Scientist: What does the binder cover on this target? The target is ferredoxin, a small iron–sulfur protein that carries electrons, and the binder is an antibody Fv, a heavy chain (H:) paired with a light chain (L:).
Target sequence: MLKIIHYRNKCIGCGVCIEHTPDCWFIDLDGKARLKGSMKKKDFYVRDVTQVEVAENEQAAKDCPVKIIKVLK
Starting binder, heavy then light: VH: EVQLVESGGGLVQPKGSLKLSCAASGFTFSNYIMNWVRQAPGKGLEWVARIYPSQGGIVTYYADSVKDRFTISRDDSQSMLYLQMNNLKTEDTAMYYCVRGFIPYWGQGTSVTVSS VL: DIQMTQSPASLSASVGETVTITCRASGNVLNALAWFQQKQGKSPQLLVYNANSLADGVPSRFSGSGSGTQYSLKINSLQPEDFGSYYCQHYYGVPWTFGGGTKLEIK

In silico complex, binder last:
């Protein structure tokens, strides 16, 4: 059960996640990153991911300055 | 290899206009946030403008010192970043750098001199 | 807008000395802070990002520290190639702002 969680309301719009994996992320009109295909929950966005996407998003999570990307394995 | 090559600088009179270009290669330009940063002679660094990847619309931000005078734009099909500078002032005299992304890669710069 | 106050503006030091440059942010930047070195006639080069992460290829004598509104760059055992200008920058939202710079000169 491979998932990515994004606490989007804390995003600062730095774009590092897009630089790591542009297939997973884009900058929306409010200047914040959005995980493509994610579902909004109360406090976060969540999406199932493939094993290849896990590796790329672990780097995005590491380099996110506000540490709001979580990879669940 | 990543390259950012700025051009279009030169000598211009106050209230004049210039358009700077930055030719990008060695990466997928359309995926990156791009910035202009400038440095007046013997002075520090000043961020000028930012443009986001164009998915979902155009998102741009400007420093207050250039707002309503400068326009950042990009052409993803040609991998080009632009800065249209209008109503130039002597305080706009600087080296202008094209800067890719958050973990930044800097171009070599193009010099703009605004003088009567 | 968050302003970065960098000190000192200039610093004279000898090879082998240890120096510290500081930046104070007017608001919390949550470690979204970088340090750059600029040698005369060259583009800035990244030293440290996310407050304390050393960029690839940067010597281990450089280190960053701090949190919240207070950040520092430390250079241990200065080498001849370390003289130049240093800038901090925050990237906690827009606009980005830079510190005023520190010119590090040989004594």
């Amino acid at each position: 059960m491979l998932k990515i969680i994004h606490y989007r309301n804390k995003c600062i719009g730095c774009g590092v996640c897009i630089e790591h994996t542009p297939d997973c992320w884009f900058i929306d009109l409010d200047g914040k990153a959005r995980l493509k295909g994610s579902m909004k929950k109360k406090d976060f966005y969540v999406r199932d991911v493939t094993q290849v996407e896990v590796a790329e998003n672990e780097q995005a999570a590491k380099d996110c300055p506000v540490k709001i990307i979580k990879v669940l394995k | 290899e990543v390259q950012l090559v700025e051009s279009g600088g030169g000598l211009v009179q106050p209230k004049g206009s210039l358009k700077l270009s930055c030719a990008a290669s060695g990466f997928t330009f359309s995926n990156y946030i791009m910035n202009w940063v400038r440095q007046a002679p013997g002075k520090g660094l000043e961020w000028v403008a930012r443009i986001y990847p164009s998915q979902g619309g155009i998102v741009t931000y400007y420093a207050d010192s250039v707002k309503d005078r400068f326009t950042i734009s990009r052409d993803d099909s040609q991998s080009m970043l632009y800065l249209q500078m209008n109503n130039l002032k002597t305080e706009d005299t600087a080296m202008y750098y094209c800067v890719r992304g958050f973990i930044p890669y800097w171009g070599q710069g193009t010099s703009v001199t605004v003088s009567s | 807008d968050i302003q970065m106050t960098q000190s000192p503006a200039s610093l004279s030091a000898s090879v082998g000395e240890t120096v510290t440059i500081t930046c104070r942010a007017s608001g919390n930047v949550l470690n979204a802070l970088a340090w750059f070195q600029q040698k005369q006639g060259k583009s800035p080069q990244l030293l440290v990002y996310n407050a304390n992460s050393l960029a690839d290829g940067v010597p281990s004598r450089f280190s960053g520290s701090g949190s919240g509104t207070q950040y520092s760059l430390k250079i241990n055992s200065l080498q001849p190639e370390d003289f130049g200008s240093y800038y901090c920058q925050h990237y906690y939202g827009v606009p980005w702002t830079f510190g005023g710079g520190t010119k590090l000169e040989i004594k």

Colleague: A mixed surface: loops and strands with greasy side chains, plus a lysine and some acids. Treat every structure here as computed, and every effect on binding as a prediction drawn from those models, not a measurement. Numbering runs sequentially along each chain.

The heavy chain covers most of it. H:F102 rests against target C14 and V16, and its backbone hydrogen-bonds to E19. H:Y52 reaches the backbone of G13 and lies on I27. H:N31, H:Y32 and H:V59 meet P22, E19 and L29. On the light chain, L:N50 and L:Y91 sit at P65, L:Y92 at I12 and L:L30 at V66.

Scientist: First design: Y to L at position L:92, in CDR-L3. The Y lies against target I12. Up, down or flat?

Colleague: Down, by the prediction, so the starting design remains the current lead. The model gives no reliable placement for the L. It is still greasy, but it lacks the aromatic ring, which may be what I12 misses.

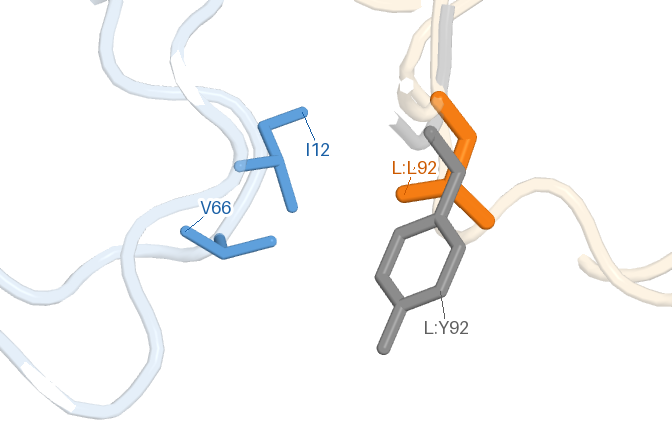
Y to L at position L:92, with the old side chain in gray, the new one in orange, and target I12 and V66 in blue. These views use one predicted model apiece and draw its polar contacts as dashes; only those that persist from model to model count as bonds in the text.

Scientist: Next, three swaps together: N to I at position H:31, V to K at position H:59 and A to W at position L:32. The N meets target P22, the V covers L29, and the A only grazes I12 and P65. Which way does affinity shift?

Colleague: Downward; affinity is expected to drop, and the lead is unchanged. None of the new side chains is placed with confidence. One plausible problem is a charged K facing greasy L29, but the three swaps can't be separated.

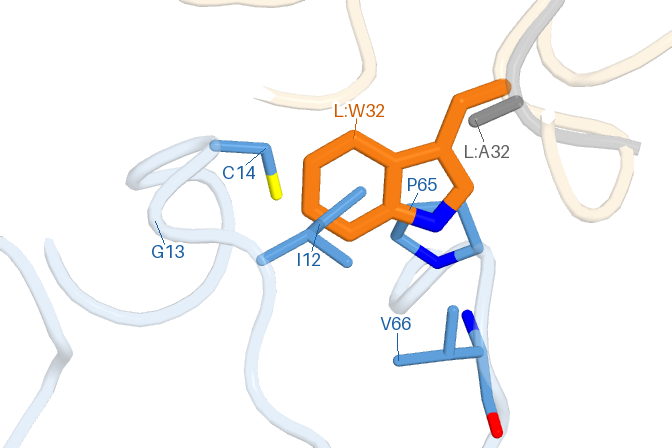
A to W at position L:32, laid onto the earlier design's pose, near target I12, G13, C14, P65 and V66.

Scientist: Another trio: N to Y at position H:31, I to D at position H:58 and F to K at position H:102. The I just brushes target L29. The F, in CDR-H3, covers C14 and V16. Better or worse than the current lead?

Colleague: Worse, as predicted, and the lead stays. The new contacts can't be read reliably. Two greasy side chains become charged beside nonpolar neighbors, which probably hurts, though no single swap can be blamed.

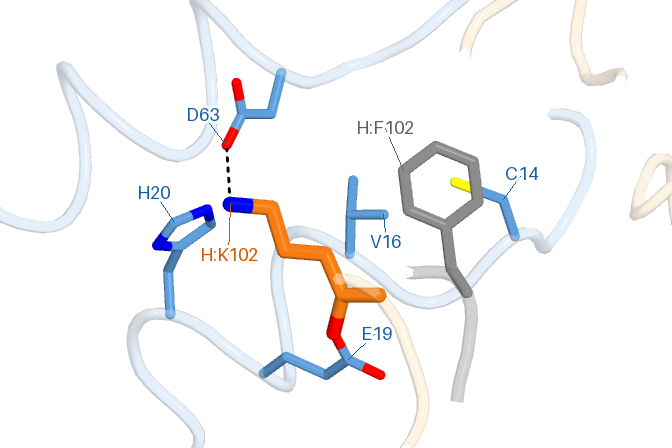
F to K at position H:102, with target C14, V16, E19, H20 and D63.

Scientist: Now Y to Q at position H:52, G to D at position H:101 and G to F at position L:93. The Y hydrogen-bonds to the backbone of target G13 and lies on I27. The two G residues lightly touch E19 and I12. Up, down or flat?

Colleague: Down again in the modelled ranking; nothing carries forward. The pose is too uncertain to show why. The D would bring negative charge near acidic E19, a likely handicap, but it is one change among three.

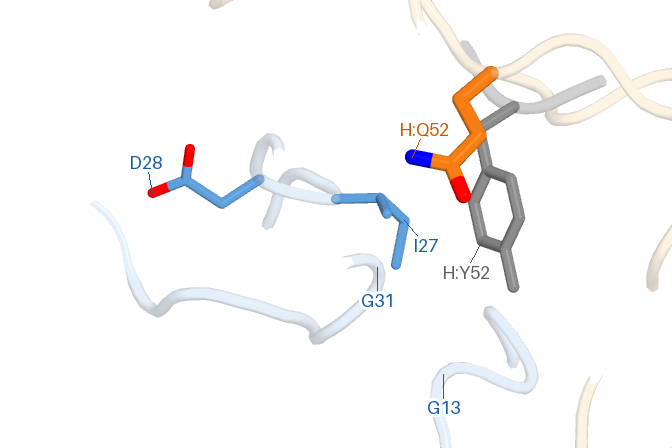
Y to Q at position H:52, with target G13, I27, D28 and G31.

Scientist: What about I to F at position H:33, G to P at position H:101 and F to H at position H:102? The I skims target G13, C14 and G15, the G skims E19, and the F is the one on C14 and V16. Which direction?

Colleague: Downward; predicted affinity falls, and the lead holds. H keeps a ring at 102 but is more polar than F, perhaps a poorer match for V16. The model settles on no clear contacts, and the other two swaps may matter as much.

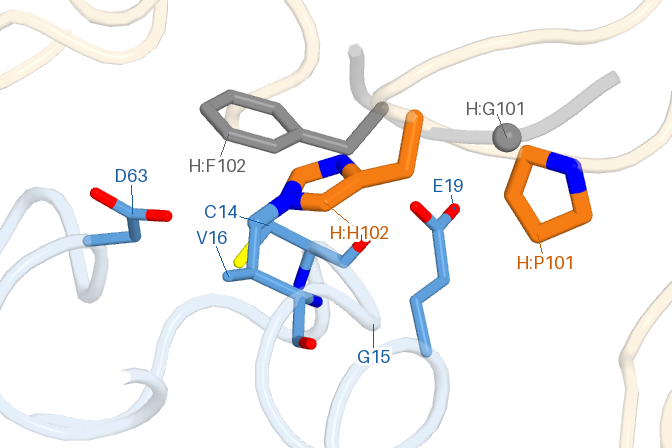
F to H at position H:102 and G to P at position H:101, with target C14, G15, V16, E19 and D63.

Scientist: A single swap: Y to W at position H:52, where the Y bonds to the G13 backbone and covers I27. Better or worse than the lead?

Colleague: Worse than the lead, on the prediction, so Y stays. W is aromatic too, but larger, and may not fit the space Y fills. That is only an inference, since the W has no dependable placement.

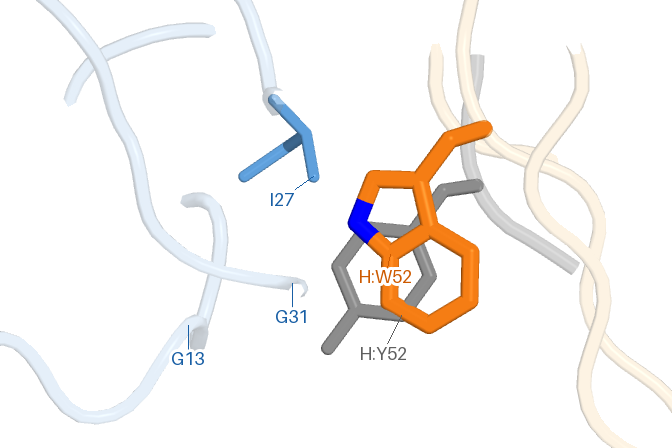
Y to W at position H:52, with target G13, I27 and G31.

Scientist: Next, Q to E at position H:55, G to A at position H:57 and G to A at position H:101. The old residues make only light contact, with target K36, L29 and E19 in that order. Up, down or flat?

Colleague: Down, according to the models, and all three swaps are dropped. An E near K36 looks sensible on charge, yet the set loses. The contacts are too unclear to say which swap costs the most.

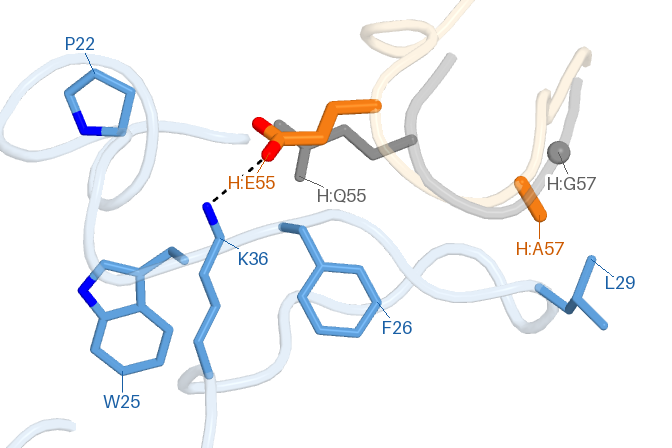
Q to E at position H:55 and G to A at position H:57, with target P22, W25, F26, L29 and K36.

Scientist: Then Y to D at position H:52, Y to F at position L:49 and Y to S at position L:91. The first holds G13 and I27, the second, a framework residue, grazes target D63, and the third lies on P65. Which way does affinity move?

Colleague: Downward; a drop is expected, and the lead is untouched. Three tyrosines go at once, two of them losing their rings, so less aromatic surface is a reasonable suspect. The uncertain pose can't divide the loss among them.

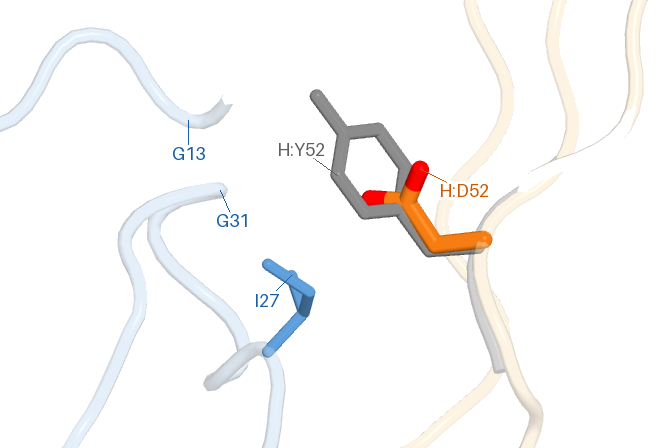
Y to D at position H:52, with target G13, I27 and G31.

Scientist: Another set: I to Y at position H:33, V to H at position H:59 and F to T at position H:102. The I skims G13, C14 and G15, the V covers L29, and the F covers C14 and V16. Better or worse?

Colleague: Worse than the lead, as computed; none is kept. T is much smaller than F and has no ring, so it probably covers less of C14 and V16. The new contacts are unresolved, and the swaps came together.

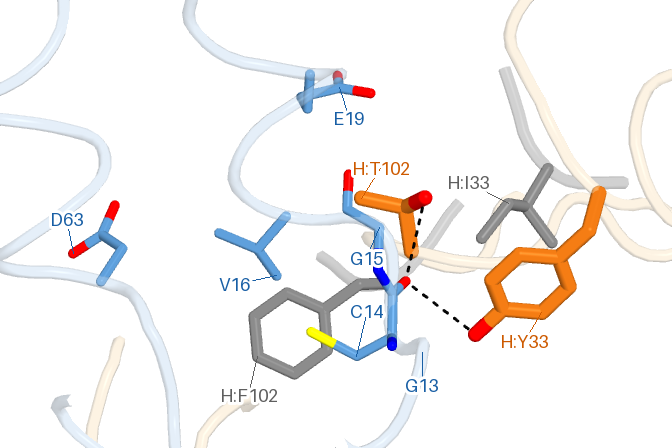
F to T at position H:102 and I to Y at position H:33, with target G13, C14, G15, V16, E19 and D63.

Scientist: One swap on the light chain: N to I at position L:50, in CDR-L2. The N side chain hydrogen-bonds to the backbone of target D63 and rests on P65. Up, down or flat?

Colleague: Down, the prediction says, and N stays. I is nonpolar and can't make that side-chain hydrogen bond, which is the likely reason, although the model doesn't place the I confidently.

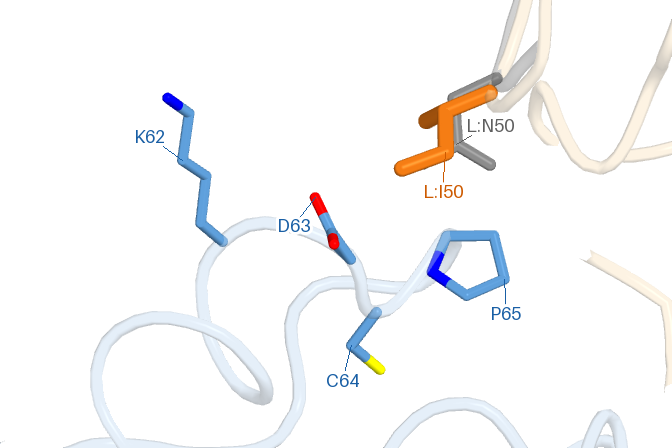
N to I at position L:50, with target K62, D63, C64 and P65.

Scientist: Now Y to R at position H:32, Q to Y at position H:55 and V to N at position H:59. The Y lies against target E19, the Q grazes K36, and the V covers L29. Which direction?

Colleague: Downward; affinity likely drops, and the lead doesn't change. An R beside acidic E19 might have been expected to help. With no trustworthy pose and three swaps mixed, the contacts don't explain the loss.

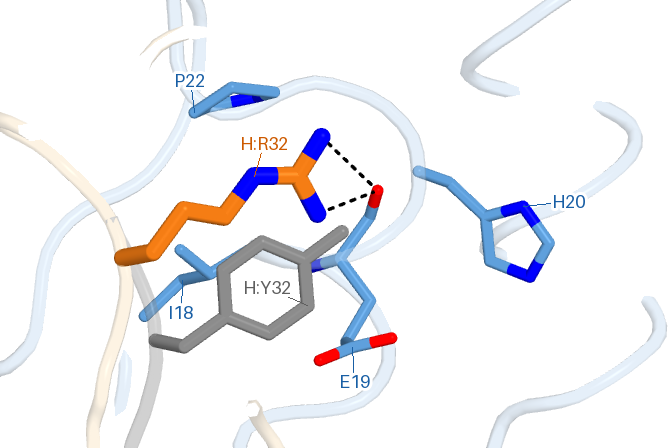
Y to R at position H:32, with target I18, E19, H20 and P22.

Scientist: Next, Q to E at position H:55 alone. The Q, in CDR-H2, barely reaches target K36. Better or worse than the current lead?

Colleague: Far better, by prediction, and this becomes the new lead. The E now forms a salt bridge with K36 and also rests on F26. Opposite charges probably account for much of the gain. The same swap lost alongside A at H:57 and H:101, so one or both of those likely undercut it.

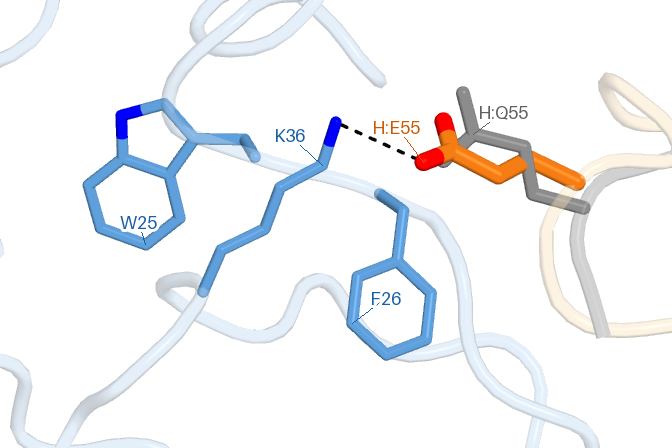
Q to E at position H:55, with target W25, F26 and K36.

Scientist: With E55 in place, G to I at position H:57. The G only touches target L29 in passing. Up, down or flat?

Colleague: Down, in the modelled ranking, so G stays. The I does settle against L29, but H:E55 loses its contact with F26. The added bulk may disturb its neighbor, costing more than it brings.

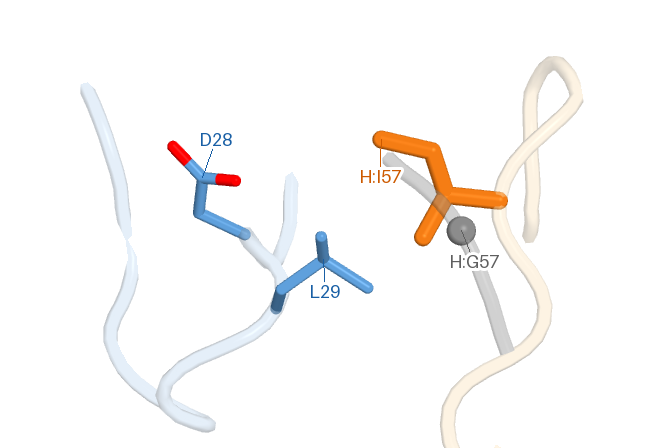
G to I at position H:57, with target D28 and L29.

Scientist: G to K at position H:101, in CDR-H3, where the G lightly meets target E19. Which way does affinity shift?

Colleague: Downward, and by a lot, in the prediction; the lead stands. K has the right charge for E19, but it is a long side chain where there was none. Lack of room is the likelier story, though the K's position is uncertain.

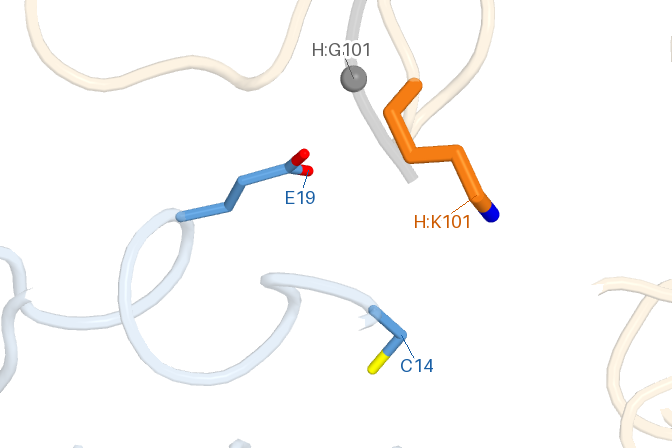
G to K at position H:101, laid onto the earlier design's pose, with target C14 and E19.

Scientist: Y to Q at position H:52, this time alone. In the lead, the Y bonds to the G13 backbone and lies on both G13 and I27. Better or worse?

Colleague: Worse than the lead, as predicted; Y is kept. The Q still lies on I27 but loses both contacts with G13. H:R50 now hydrogen-bonds to the G13 backbone and H:I33 reaches I27, yet that doesn't make up the difference. Q's missing aromatic ring may be part of it.

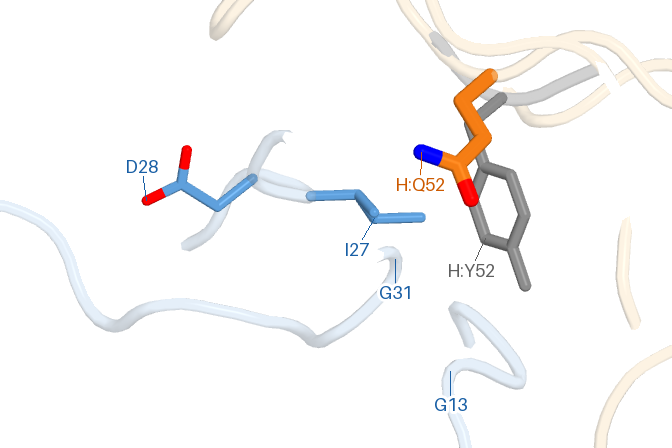
Y to Q at position H:52, with target G13, I27, D28 and G31.

Scientist: Three swaps: E to Y at position H:55, G to S at position H:57 and F to L at position H:102. The E holds K36 and F26, the G skims L29, and the F covers C14 and V16. Up, down or flat?

Colleague: Down sharply, by prediction, and none is adopted. Y55 lies on F26 and K36 but can't form the salt bridge. L102 keeps C14 and the backbone hydrogen bond to E19 but loses V16. S57 touches L29 as lightly as G did. Losing the charge pair and the F ring both plausibly count, in unknown shares.

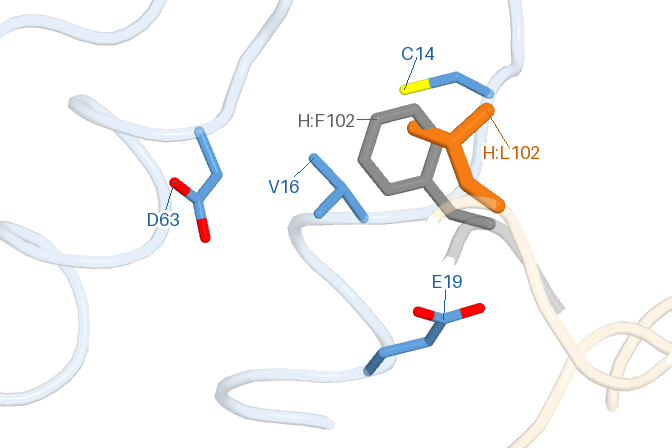
F to L at position H:102, with target C14, V16, E19 and D63.

Scientist: Now M to F at position H:34, I to H at position H:103 and L to G at position L:30. The M has no steady target contact, the I brushes E19, and the L rests on V66. Which direction?

Colleague: Upward; affinity is expected to rise, and all three swaps join the lead. H103 lightly touches V16, E19, H20 and D63, and H:R50 gains a hydrogen bond to the G13 backbone. G30 gives up the V66 contact. The gain belongs to the set, as nothing isolates one swap.

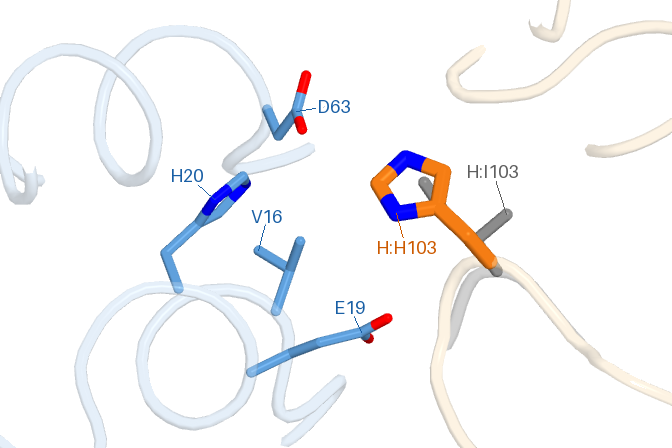
I to H at position H:103, with target V16, E19, H20 and D63.

Scientist: From there, H to R at position H:103. The H has those four light contacts. Better or worse than the lead?

Colleague: Neither; about the same, on the prediction, so H stays. The R does form a salt bridge with D63, as opposite charges would suggest, but the contacts don't show why that brings no gain.

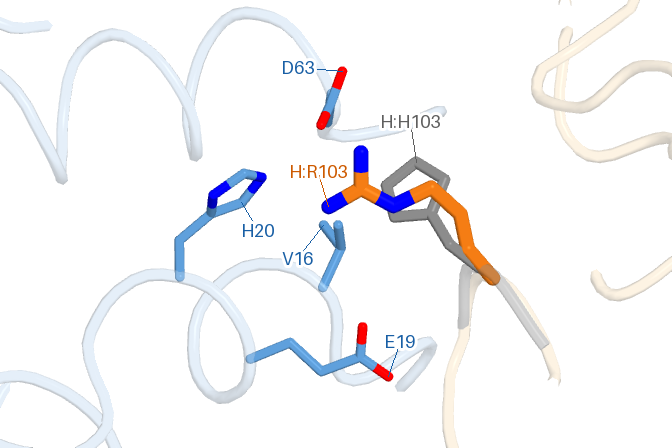
H to R at position H:103, with target V16, E19, H20 and D63.

Scientist: So which design finishes on top?

Colleague: The one with E at H:55, F at H:34, H at H:103 and G at L:30. It is predicted to bind far better than the start, with moderate confidence in its interface.
Final binder, heavy then light: VH: EVQLVESGGGLVQPKGSLKLSCAASGFTFSNYIFNWVRQAPGKGLEWVARIYPSEGGIVTYYADSVKDRFTISRDDSQSMLYLQMNNLKTEDTAMYYCVRGFHPYWGQGTSVTVSS VL: DIQMTQSPASLSASVGETVTITCRASGNVGNALAWFQQKQGKSPQLLVYNANSLADGVPSRFSGSGSGTQYSLKINSLQPEDFGSYYCQHYYGVPWTFGGGTKLEIK

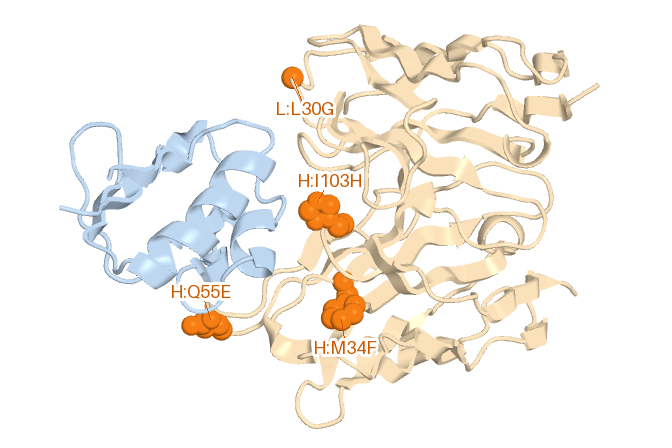
The whole final complex, target in pale blue and binder in pale orange, with the side chains that differ from the start as orange spheres.

Scientist: What does this target want from a binder?

Colleague: The predictions favor an acid at H:55, to pair with K36 and rest on F26. They favor Y at H:52, against G13 and I27: W and Q each lose there alone. N at L:50 suits the D63 backbone, and aromatic Y at L:92 suits I12.

F at H:102 looks valuable against C14 and V16. K, H, T and L all lose there, but always in company, so that lesson is softer. The same doubt covers greasy V at H:59, facing L29, where K, H and N lose in mixed sets.

Avoid bulk at H:57 and H:101. I at the first and K at the second lose alone, and smaller changes there appear only in losing sets. And don't count on charge alone: K near E19 is predicted to hurt badly, and R paired with D63 adds nothing.